Q: The target is a DUF7344 domain-containing protein from Halobacteriales, and the binder is a nanobody.

Target sequence: MATLDTIFDLFSKKRRRHALYYLDQQSGTVTVDEVVEYVANHENDATDETIPDEQYDRIELSLRQVHIPKTAEIDSIEYDRNEGEITIQGTPTEFDAIVTVAKVLEHAD

Starting design: QLQLQESGPGLVKPSETLSLTCTVSGGSINLSALRWGWIRQPPGKGLEWIGHIGFNGRTKYNPSLENRVTISVDTSKNQFSLKLSSVTAADTAVYYCARVVRVSGGKIKINYRGQGTLVTVSS

Modelled complex:
Amino acid sequence: MATLDTIFDLFSKKRRRHALYYLDQQSGTVTVDEVVEYVANHENDATDETIPDEQYDRIELSLRQVHIPKTAEIDSIEYDRNEGEITIQGTPTEFDAIVTVAKVLEHAD
Amino acid sequence: QLQLQESGPGLVKPSETLSLTCTVSGGSINLSALRWGWIRQPPGKGLEWIGHIGFNGRTKYNPSLENRVTISVDTSKNQFSLKLSSVTAADTAVYYCARVVRVSGGKIKINYRGQGTLVTVSS
Repeated sequence: MATLDTIFDLFSKKRRRHALYYLDQQSGTVTVDEVVEYVANHENDATDETIPDEQYDRIELSLRQVHIPKTAEIDSIEYDRNEGEITIQGTPTEFDAIVTVAKVLEHAD
Repeated sequence: QLQLQESGPGLVKPSETLSLTCTVSGGSINLSALRWGWIRQPPGKGLEWIGHIGFNGRTKYNPSLENRVTISVDTSKNQFSLKLSSVTAADTAVYYCARVVRVSGGKIKINYRGQGTLVTVSS
């Protein structure tokens, strides 16, 4: 069972929050490639420009190495590193409440 | 299950515009995380990427076709389309719609592909 400290720690980094916003919209299994695309498009909402390949690759690396593994500290999120897949089932009520408020405060979809 | 189905005329006259529609079912067109595009395979040749549409409606086209191609989305019908103007016999091919994602190194990966529809350019 995830502690409240664990849940708040998940929301402590902007890049990880945007990954969580996408995952909150999904049920079942999604690919890391989807998460990377969403984060690249949304973490800097002031730009209409296509993200350069180098920046996209840096976002992907940090998501694969740091942020996605961190999200799997909640039992409801499982990360299959070999297949590049994330499975989401039945997140805790505290997580759902915090992600909803965070989306509003950050103006995320 | 997500399904993509191409539709449109199978025969187009030279110099006219080839127009195809892809109807998406089993899921919604999502431009925030996914890209939607067109590929083709001319007879006896390999697959050729035409282009795609993604975040904020931004398009990216194959440079060899970019002045003749338009891809657009109608989210209310859950469809996206291809228009290729000024066609010639060289544009005869099997056309596929696809859902794609960007991957490392600026490359594109196909998640799902339609069955394909043959378009013949002929007098």

How does the starting design sit?

A: It lies along an acidic surface of helices and a loop. Numbering each chain sequentially, CDR1 meets target Y22, E34, E37, Y38 and N41, while CDR2 meets target N41, H42, D48 and E49. CDR3 reaches target D33 and the stretch from I51 to E60. All structures here are predicted, and the outcomes are computed from them rather than measured.

Q: What do S32->D and S104->H do in the first round?

A: Binder S32 rests on target Y38 and makes a backbone hydrogen bond to target N41, while S104 hydrogen-bonds to target E60. The pair outperforms the start in silico and becomes the current lead. D32 keeps the serine's contacts and adds target H42, a plausible partner for a carboxylate. H104 only grazes target D57 and E60, though neither substitution is tested alone.

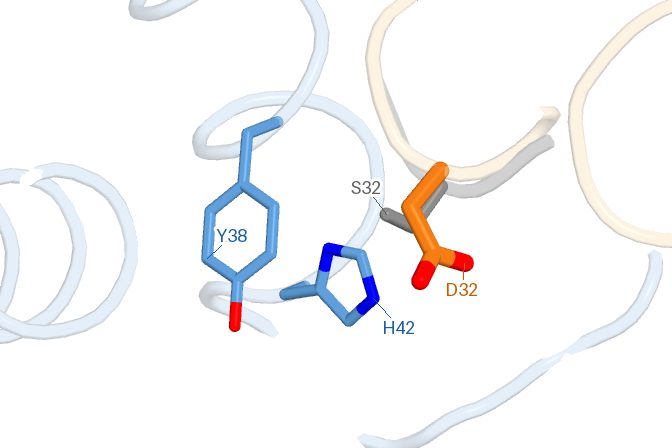
S32->D beside target Y38 and H42, with the old side chain gray, the new one orange and target residues blue. Only one of the repeated predictions is pictured each time, with dashes for its possible hydrogen bonds; a bond that most other predictions lack is treated as absent in the text.

Q: What about D32->S with N56->R?

A: D32 has the contacts just described, and N56 skims target T47 and D48. Predicted affinity decreases, so the lead stands. S32 keeps only the backbone bond, and R56 hardly reaches target D45. Lost packing against target Y38 and H42 is the likely cost.

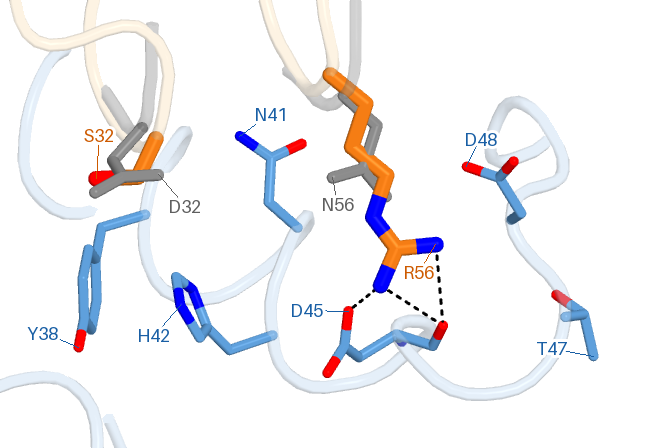
D32->S and N56->R near target Y38, N41, H42, D45, T47 and D48.

Q: And D32->S with F55->L?

A: F55 lies against target N41 and H42, sharing that patch with D32. This variant is strongly disfavored by the calculation and has no reliable placement. Removing both the ring and the carboxylate may undermine a shared anchor.

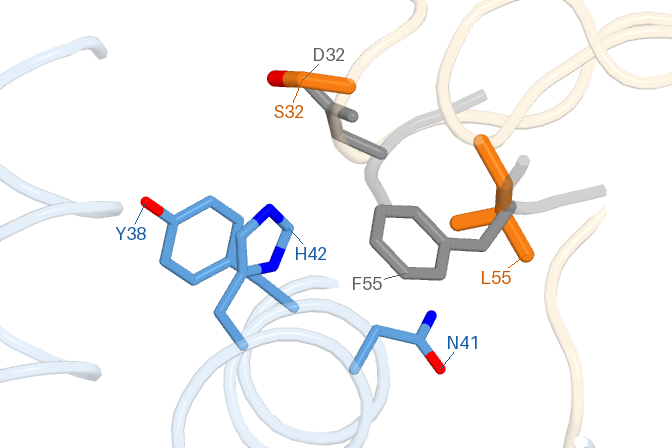
D32->S and F55->L near target Y38, N41 and H42.

Q: How do N56->D and V103->I fare?

A: N56 lightly touches the target loop, and V103 grazes target D33. The result is far inferior by the score. I103 packs against target D33 and D56 skims target T47, but the nanobody shifts and D32 loses its contacts. Extra bulk, or a negative charge near an acidic loop, could be responsible.

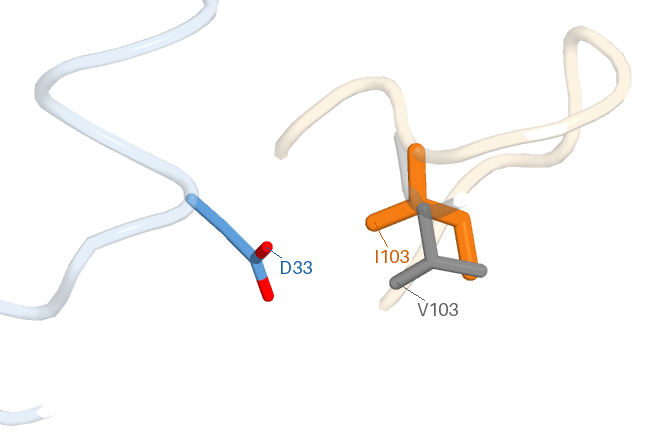
V103->I beside target D33.

Q: What happens with L34->H and V103->T?

A: L34 rests on target E34, and V103 is at the edge of target D33. Predicted affinity increases, and both substitutions enter the current lead. The contacts stay the same, so they do not explain the gain. Polar side chains may simply suit these acidic neighbors better.

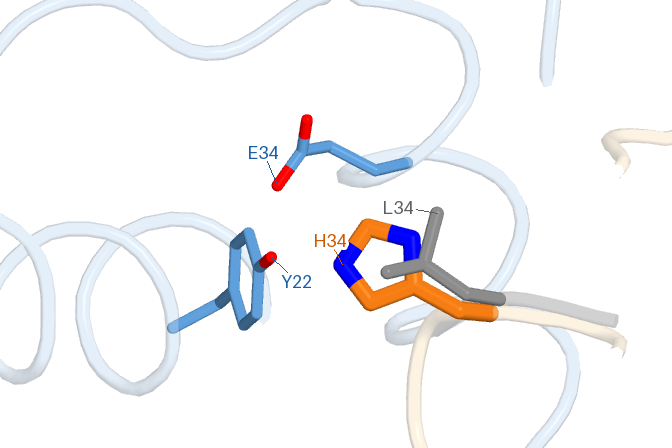
L34->H near target Y22 and E34.

Q: What about V100->A with K109->R?

A: Neither residue holds a steady target contact in the current lead. The score is essentially unchanged, and neither substitution is kept. A100 stays out of contact, while R109 forms a salt bridge to target D33 without an evident net benefit.

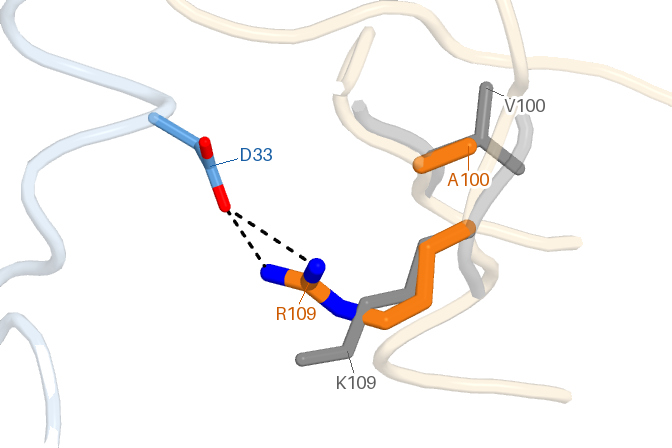
K109->R and V100->A, shown with target D33.

Q: And if K109->R comes with N30->S?

A: N30 brushes target Y22, and K109 has no stable partner. This round ties with the lead in silico and is set aside. S30 has no lasting contact, and R109 again pairs with target D33. That bridge may only repay the cost of displacing water.

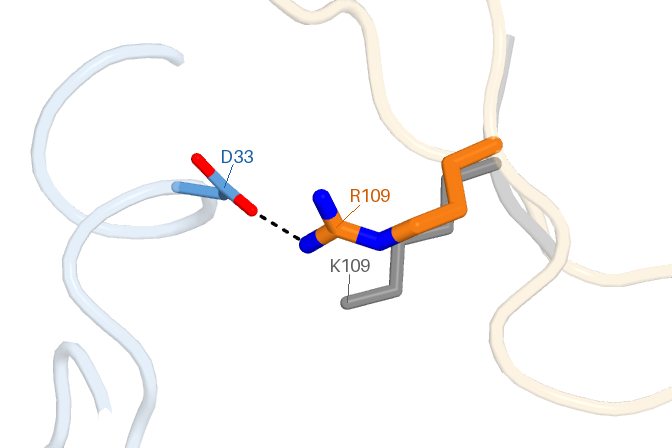
K109->R beside target D33.

Q: What comes of R35->Y with V100->A?

A: R35 packs against target E37 and forms a salt bridge with it, while V100 has no steady partner. Predicted affinity stays about level, leaving the lead in place. Y35 keeps the packing and hydrogen-bonds to target E37. Binder R102 gains a bridge to that glutamate but loses one to target D53, so the changes may cancel.

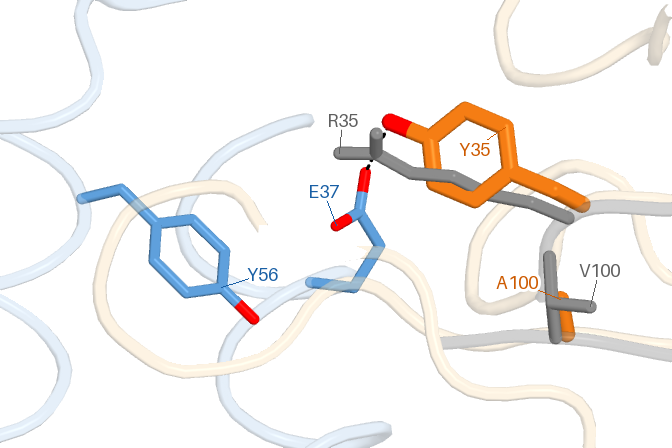
R35->Y and V100->A, shown with target E37 and Y56.

Q: How about F55->D with R102->F?

A: F55 covers target N41 and H42. R102 lies against target D53 and Y56, with salt bridges to target D53 and D57. The pair underperforms by a wide margin in silico, and no dependable pose emerges. Losing aromatic packing at one site and charge pairing at the other probably removes too much support.

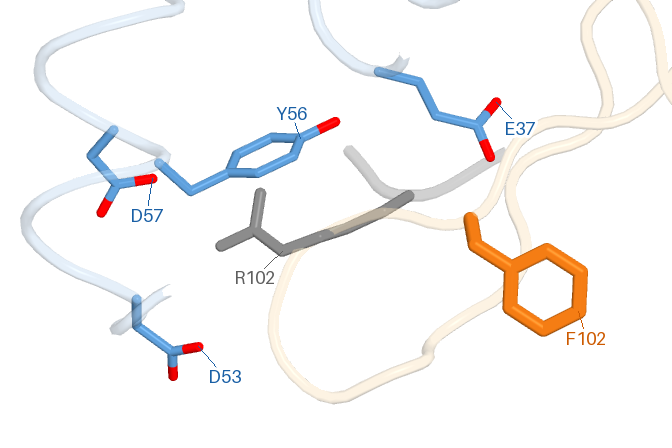
R102->F near target E37, D53, Y56 and D57.

Q: What do H34->L and V101->I do?

A: H34 sits against target E34, and V101 against target D33. The change is computed to be highly unfavorable, leaving the binder's placement uncertain. Earlier designs dock with L34, so crowding by the larger I101 is a reasonable but unproven explanation.

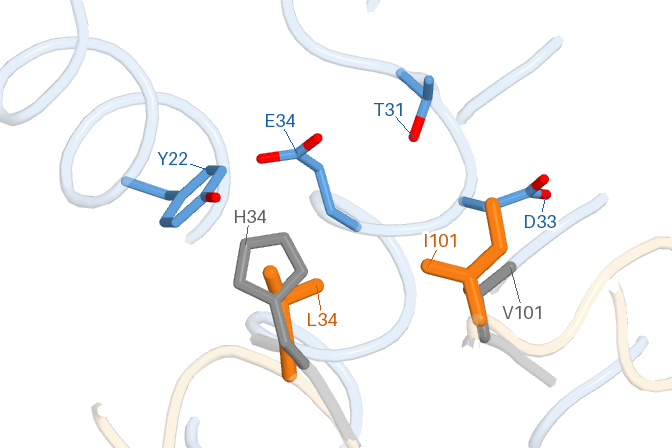
V101->I and H34->L, overlaid on the earlier design's pose, near target Y22, T31, D33 and E34.

Q: And R58->Y with R102->Y?

A: R58 hydrogen-bonds to the backbone of target E49, and R102 engages target D53, Y56 and D57. The calculation disfavors this pair. Y58 only brushes target E49, while Y102 moves to target E37 and E49. The pose shifts and D32 loses its packing, perhaps because the arginines' charges help orient the binder.

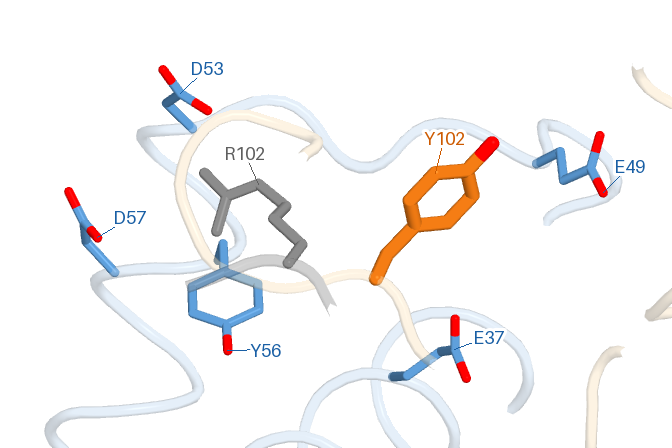
R102->Y near target E37, E49, D53, Y56 and D57.

Q: What about R35->Y with N56->R?

A: R35 pairs with target E37, and N56 has no steady contact in this lead. The combination is superior by the score and becomes the current lead. Y35 packs against and hydrogen-bonds to target E37, and R56 bonds to the backbone of target T47. R102 adds a bridge to target E37 and a bond to the backbone of target I51. Neither substitution brings a gain in its earlier pairing, so the benefit may depend on context.

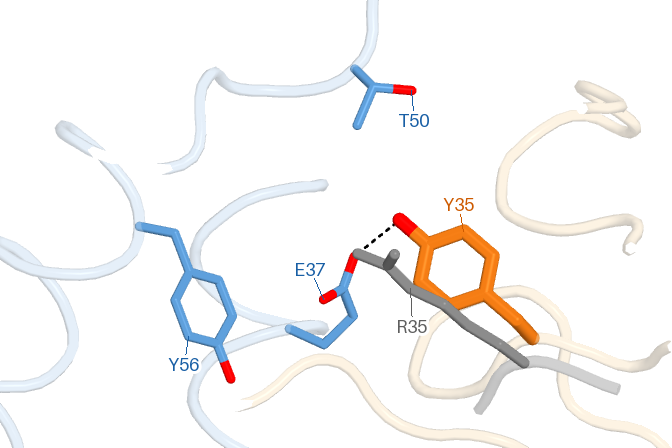
R35->Y near target E37, T50 and Y56.

Q: How do V101->Y and T103->L fare?

A: V101 rests on target D33, while T103 skims target D33, Y56 and D57. Predicted affinity decreases sharply, with no trustworthy pose to inspect. Both replacements are larger, suggesting limited room near target D33.

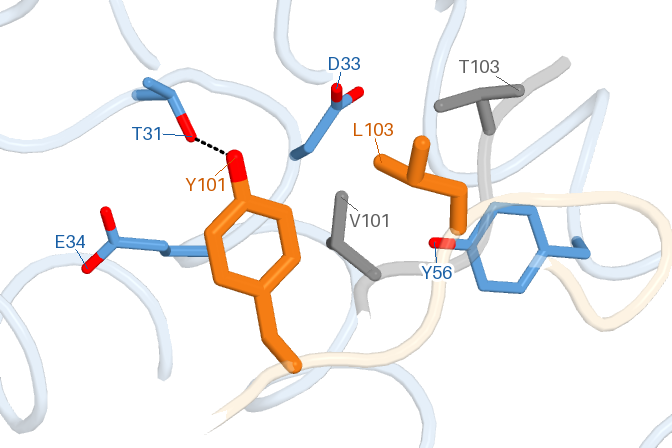
V101->Y and T103->L near target T31, D33, E34 and Y56.

Q: What happens with H104->Y and G106->R?

A: H104 now hydrogen-bonds to target D57 and E60, and G106 grazes target D53. The variant greatly underperforms in silico. Y104 rests on target E60 without those bonds. R106 bridges to target D53 and D57, but R102 loses contacts with target E37 and I51. The added arginine may disturb R102, or the loop may need glycine's flexibility.

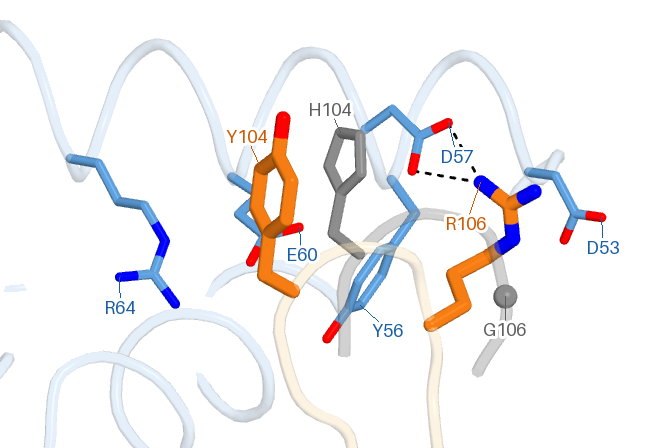
H104->Y and G106->R near target D53, Y56, D57, E60 and R64.

Q: And H34->L with Y35->R?

A: H34 contacts target E34, and Y35 hydrogen-bonds to target E37. Restoring the starting residues is computed to be unfavorable. L34 still meets target E34, but R35 bridges to target E37 while R102 loses its hold there. The two arginines may compete for one carboxylate.

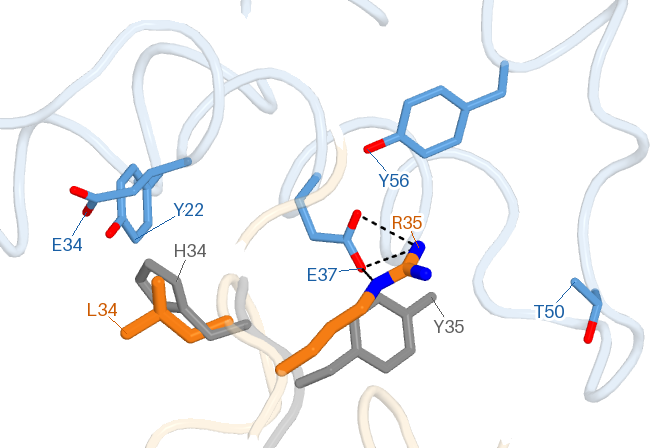
Y35->R and H34->L near target Y22, E34, E37, T50 and Y56.

Q: What about R99->S with R102->K?

A: R99 just reaches target E34, whereas R102 links target E37, I51, D53 and Y56. This pair is far inferior by the score. S99 has no stable contact, K102 retains only packing against target Y56, and G105 loses its backbone bond to target D57. Lysine probably cannot reproduce arginine's spread of hydrogen bonds, though losing R99's charge may also matter.

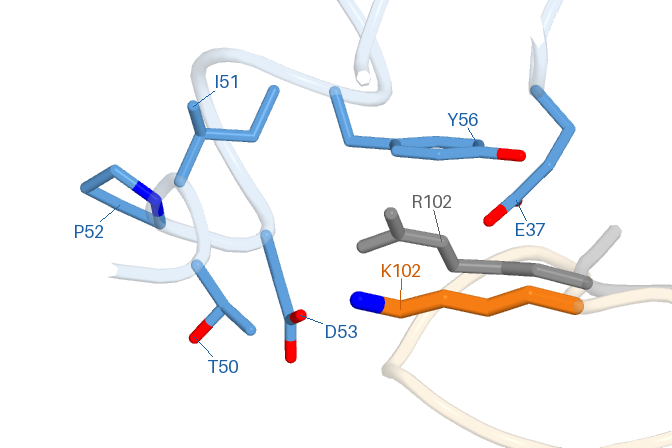
R102->K near target E37, T50, I51, P52, D53 and Y56.

Q: Which design is best overall?

A: The lead from round twelve, which carries S32->D, L34->H, R35->Y, N56->R, V103->T and S104->H. It far outperforms the start in silico, and its interface is predicted with confidence.

Final design: QLQLQESGPGLVKPSETLSLTCTVSGGSINLDAHYWGWIRQPPGKGLEWIGHIGFRGRTKYNPSLENRVTISVDTSKNQFSLKLSSVTAADTAVYYCARVVRTHGGKIKINYRGQGTLVTVSS

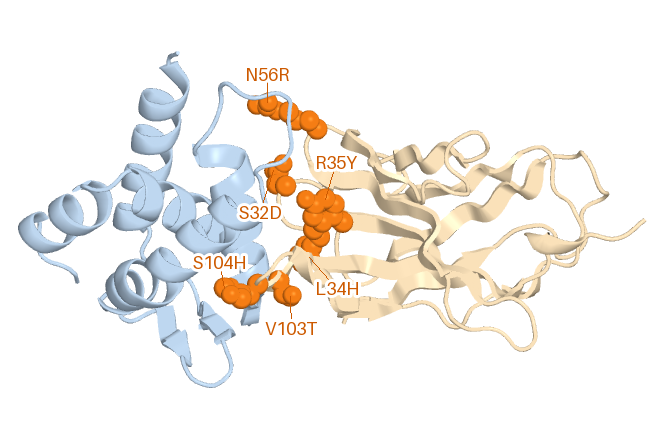
The whole final complex, with the target pale blue, the binder pale orange and side chains that differ from the start as orange spheres.

Q: What does this target want from a binder?

A: The predictions favor arginine at binder position 102, reaching between target E37 and D53, and aspartate at 32 with phenylalanine at 55, covering target Y38, N41 and H42. They also favor polar rings against the acidic helices: H34 at target E34, Y35 at target E37, and H104 at target D57 and E60. Binder R56 and R58 supply hydrogen bonds to the target loop's backbone.

The calculation disfavors variants that enlarge binder positions 101, 103 or 106, put acids at 55 or 56, or replace R102, even with lysine. Since the substitutions come in pairs, these individual preferences are inferences. An extra salt bridge is not enough on this acidic surface, and positive charge appears most useful where it leaves the existing contacts intact.